Client: What part of the target does this nanobody cover?

Consultant: It covers a patch of a reverse transcriptase-like protein from a Chloroflexota bacterium, where helices, loops and a strand bring hydrophobic side chains close to positively charged ones. No binder here has been made or assayed, and all structures and outcomes are computed.

Client: Here is the target: MIEITLVFEGGSRGNPGAGFGRYAIIKGNQRTVTHLEFGGTMTTPEAEYDTLITALETLVHQERASETALTIQGSSQLVVNQLKGIWRTREVRLRHRFDRVSDLLGQFRSVRLSRIPRERVTRLLKH

And the starting nanobody: EVQLVESGGGVVQPGGSLRLSCVASRITVGDDSMAWYRQTPGNQRDWLATIETDGSTDYADSVKGRFTVSRDNAKNTVYLQMNSLRPEDTALYYCRDLDIWYWGQGTLVTVSS

Numbering is sequential along each chain, with no antibody scheme. Where do the two meet?

Consultant: The binder's CDR3 lies against target L83, K84, I86, S102, L105 and the V111 to L113 strand. Its framework reaches target K84 through I86, R88, T89 and R109. This is our first baseline, the best design so far, on which each variant is built and judged.

Client: What does R96I do to the binder?

Consultant: R96, in CDR3, hydrogen-bonds to the backbone of target L83 and K84 and rests against K84. Predicted binding is greatly reduced, and no reliable pose emerges. Isoleucine's side chain cannot donate hydrogen bonds, which probably matters here.

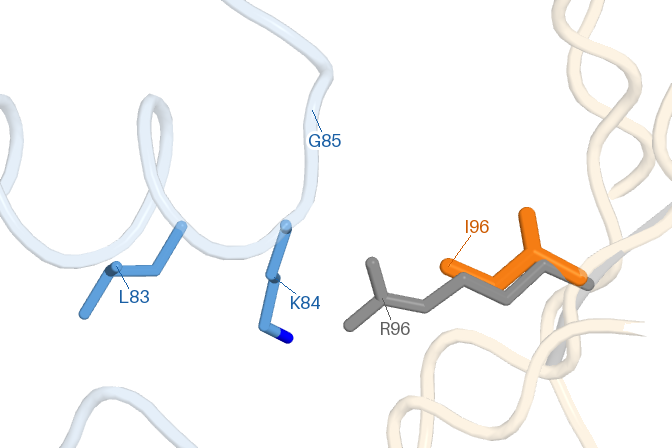
R96I overlaid on the earlier pose near target L83, K84 and G85, with the old side chain gray, the new one orange and target residues blue. These views use one predicted model apiece and draw its polar contacts as dashes; only those that persist from model to model count as bonds in the text.

Client: And R96F/L98A?

Consultant: Besides R96's contacts, this involves L98, which touches target I86 and hydrogen-bonds to K84 through its backbone. The pair is computed to be highly unfavorable, with no dependable placement. Lost hydrogen bonding at 96 or lost bulk at 98 could be responsible.

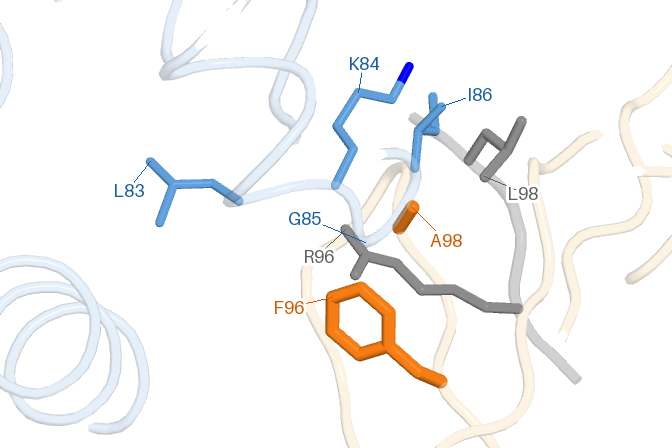
R96F/L98A near target L83, K84, G85 and I86.

Client: How about S56D/I100N?

Consultant: S56 in CDR2 has no lasting target contact, while I100 in CDR3 leans on target R112. Affinity is expected to fall sharply, and the binding mode becomes uncertain. Asparagine may suit arginine's hydrocarbon stem poorly, but neither mutation is isolated.

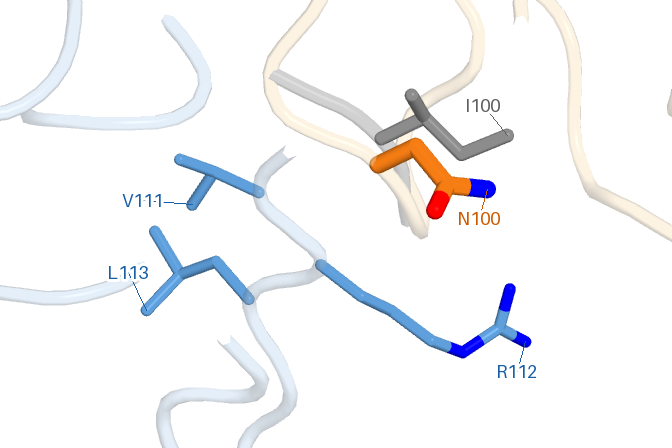
I100N, one of the two mutations, beside target V111, R112 and L113.

Client: What about L98V?

Consultant: It shortens the leucine that touches target I86 and bonds to K84. Predicted binding is improved, making this the baseline. V98 lies against K84 instead, while the leucine's contacts and R96's hydrogen bond to K84 disappear. A compact side chain may fit better, though the contacts alone don't explain the gain.

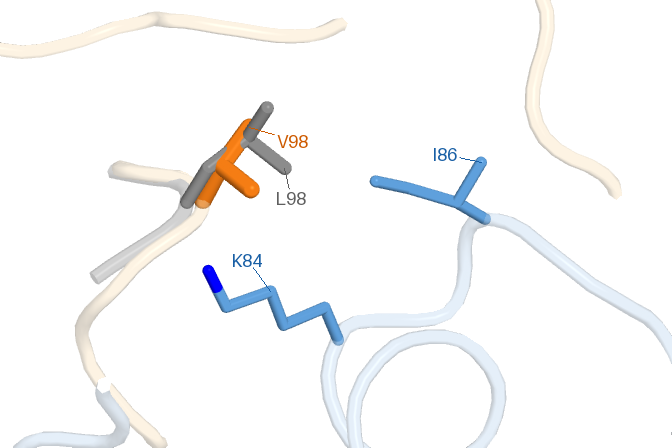
L98V with target K84 and I86.

Client: Then V98D?

Consultant: V98 sits against target K84. Aspartate is expected to reduce affinity severely, and no convincing complex forms. Despite the lysine's charge, this spot seems to favor nonpolar contact with its stem.

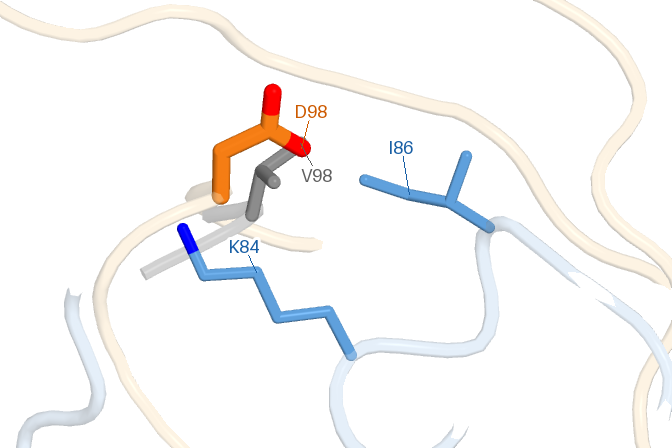
V98D with target K84 and I86.

Client: What happens with D32Y?

Consultant: In this baseline, D32 in CDR1 forms a salt bridge with target R112. The mutation is computed to be strongly unfavorable, leaving the pose unresolved. Tyrosine removes the charge and adds a large ring, which may be hard to accommodate.

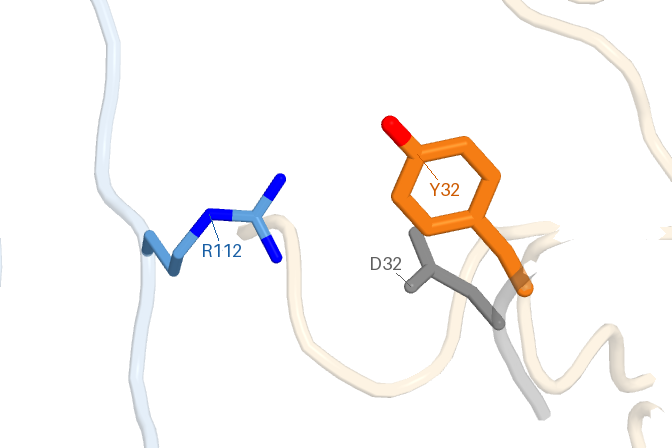
D32Y beside target R112.

Client: And V98M?

Consultant: This again replaces the valine against target K84. Predicted binding is much reduced, with no trustworthy pose. Since methionine is also nonpolar, I infer that shape matters, and that a long, flexible chain fits badly.

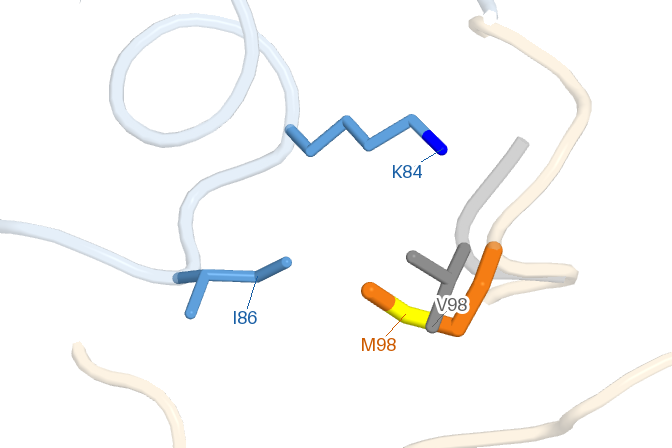
V98M with target K84 and I86.

Client: What does R96Y give?

Consultant: R96 now hydrogen-bonds to the backbone of target L83 and still touches K84. A large loss of affinity is expected, and the binder has no settled position. Tyrosine can donate a hydrogen bond, but probably cannot reproduce arginine's reach and geometry.

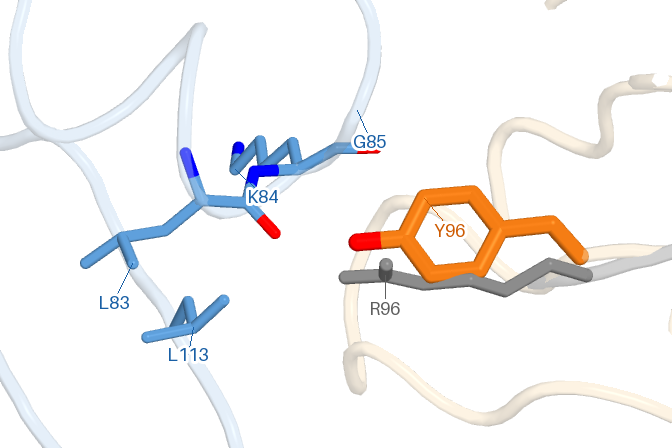
R96Y overlaid on the earlier pose near target L83, K84, G85 and L113.

Client: How does V98I/D99L fare?

Consultant: V98 touches target K84, and D99 in CDR3 forms a salt bridge with that lysine and a backbone-to-backbone hydrogen bond with target L113. Predicted binding is reduced. I98 only grazes K84, I86 and L113, and L99 keeps just the backbone bond. Both hold K84 less closely, so either could contribute.

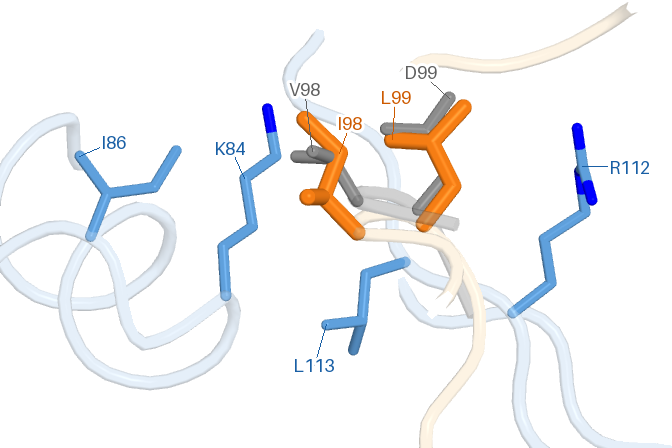
V98I/D99L among target K84, I86, R112 and L113.

Client: And D99H/W101F?

Consultant: D99 links to target K84 and L113. W101 in CDR3 nestles against target L83, S102, L105 and V111, pairing its backbone with V111. Together the mutations are computed to be very unfavorable. Both backbone bonds survive, but H99 trades the K84 salt bridge for contact with R112, and F101 trades L83 for L113. Losing the K84 link is a plausible cause, though the effects can't be separated.

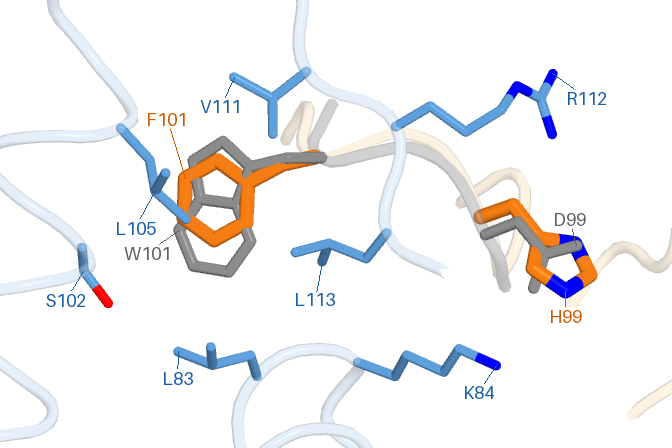
D99H/W101F with target L83, K84, S102, L105, V111, R112 and L113.

Client: What about W101D?

Consultant: The tryptophan covers the largely hydrophobic patch around target L83, L105 and V111. This mutation is expected to reduce affinity drastically, and yields no credible pose. A small, charged side chain presumably leaves the patch uncovered and is costly to bury.

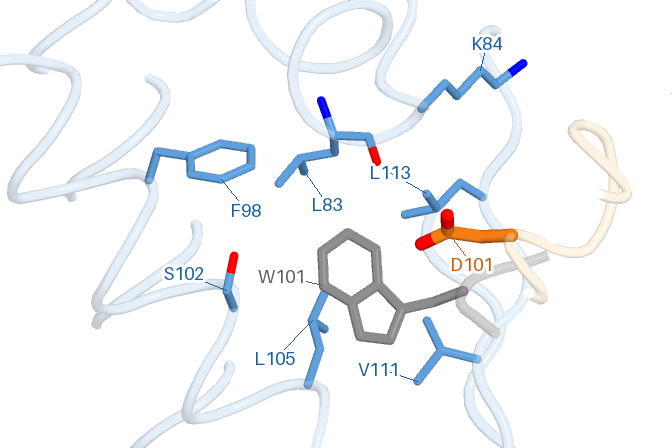
W101D overlaid on the earlier pose near target L83, S102, L105, V111 and L113.

Client: And D32S/W101F?

Consultant: D32 pairs with target R112, and W101 covers that same patch. The combination is expected to enhance affinity, so both mutations join L98V in the baseline. S32 makes no persistent contact. F101 touches target S102, L105, V111 and L113 and keeps the V111 backbone bond. A smaller ring apparently suffices and the salt bridge is dispensable here, but neither mutation can be credited alone.

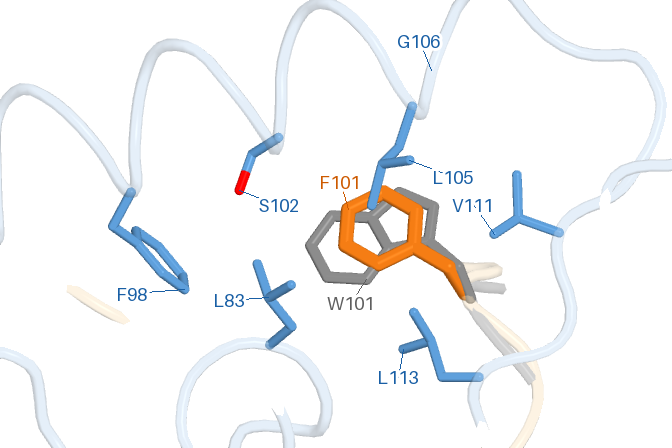
W101F, one of the two mutations, near target L83, S102, L105, V111 and L113.

Client: What does I100W/F101Q do?

Consultant: I100 rests on target R112, and F101 occupies the patch around L105 and V111. Predicted binding drops steeply, and the pose is uncertain. Tryptophan might crowd the strand, or polar glutamine might cover the patch poorly.

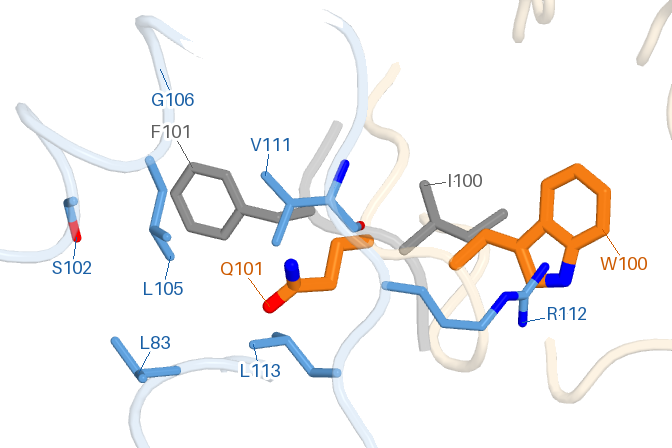
I100W/F101Q overlaid on the earlier pose near target L105, V111, R112 and L113.

Client: How about D99Q/F101I?

Consultant: D99 bridges to target K84 and bonds to L113, while F101 lays its ring by L105 and V111. The computed effect is strongly unfavorable, with no reliable complex. Glutamine may be too long, or isoleucine a poor substitute for a flat ring.

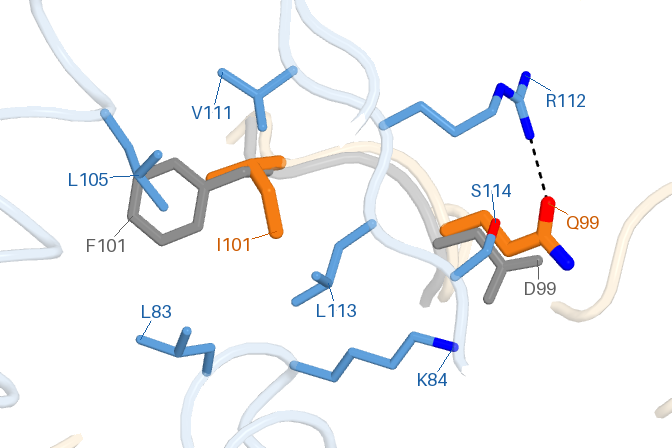
D99Q/F101I with target K84, L105, V111 and L113.

Client: And D99N?

Consultant: D99 has its salt bridge to target K84 and backbone bond to L113. Predicted binding is improved, and D99N enters the baseline. N99 hydrogen-bonds to K84 and keeps the backbone bond, although F101 loses touch with L113. A short polar group seems enough, perhaps because a neutral amide sheds water more easily than a carboxylate.

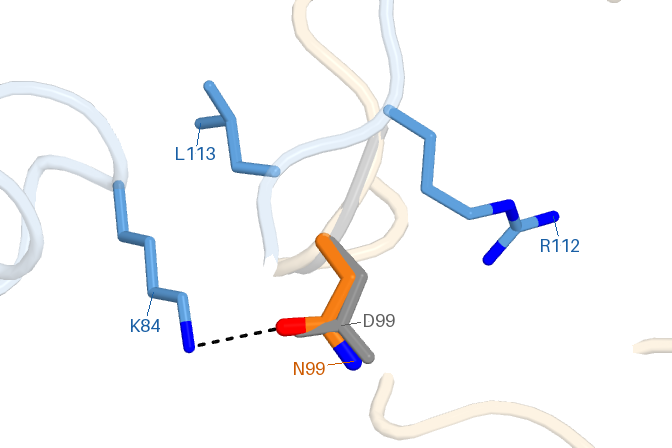
D99N with target K84, R112 and L113.

Client: What about N99G?

Consultant: N99 hydrogen-bonds to both target K84 and the L113 backbone. Glycine is expected to reduce affinity greatly. The backbone bond remains and F101 regains L113, but the K84 bond is gone. That loss, perhaps with a floppier loop, is the likely cause.

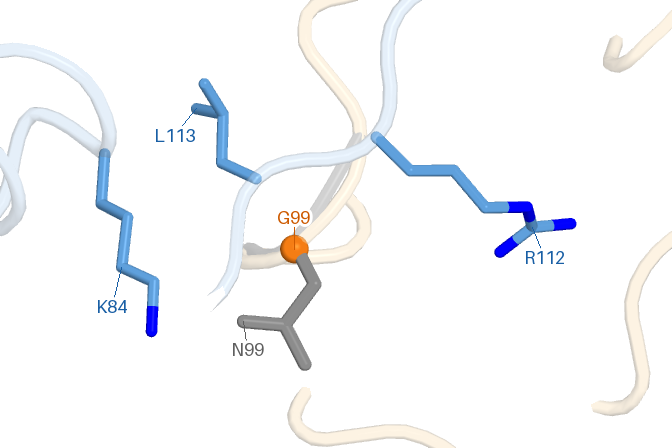
N99G with target K84, R112 and L113.

Client: Which design is best overall?

Consultant: D32S/L98V/D99N/W101F has a confidently modelled interface, and its predicted binding is greatly improved over the start.

Its sequence is: EVQLVESGGGVVQPGGSLRLSCVASRITVGDSSMAWYRQTPGNQRDWLATIETDGSTDYADSVKGRFTVSRDNAKNTVYLQMNSLRPEDTALYYCRDVNIFYWGQGTLVTVSS

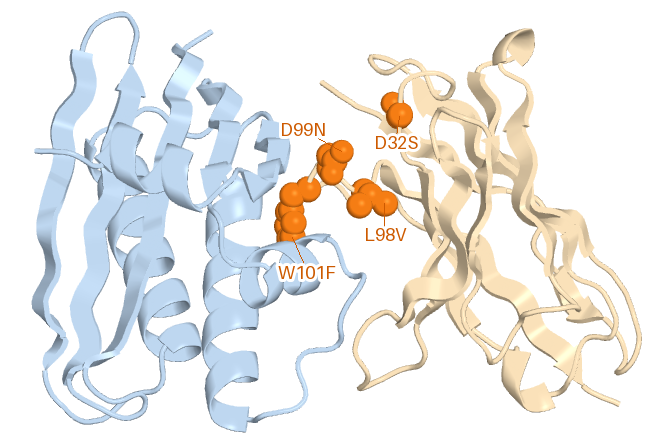
The final complex, with the target pale blue, the binder pale orange and side chains that differ from the start as orange spheres.

Client: So what does this target want from a binder?

Consultant: The predictions favor a CDR3 that surrounds target K84 and pairs with the neighboring strand. That means arginine at binder 96 to reach the L83 backbone, compact valine at 98 against K84, and a short polar side chain at 99, preferably asparagine, to bond to it. Binder I100 rests on target R112, and an aromatic ring at 101 covers S102, L105 and V111. The backbones of 99 and 101 bond to target L113 and V111.

The framework, never varied here, adds binder E1 and D46 opposite target R109 and R88, Y37 at K84 and G85, Q44 at T89, and W47 on I86.

The predictions argue against replacing binder R96, and against aspartate or methionine at 98, glycine at 99, aspartate at 101 and tyrosine at 32. They also suggest that salt bridges to this positively charged surface matter less than side chains of the right size and shape.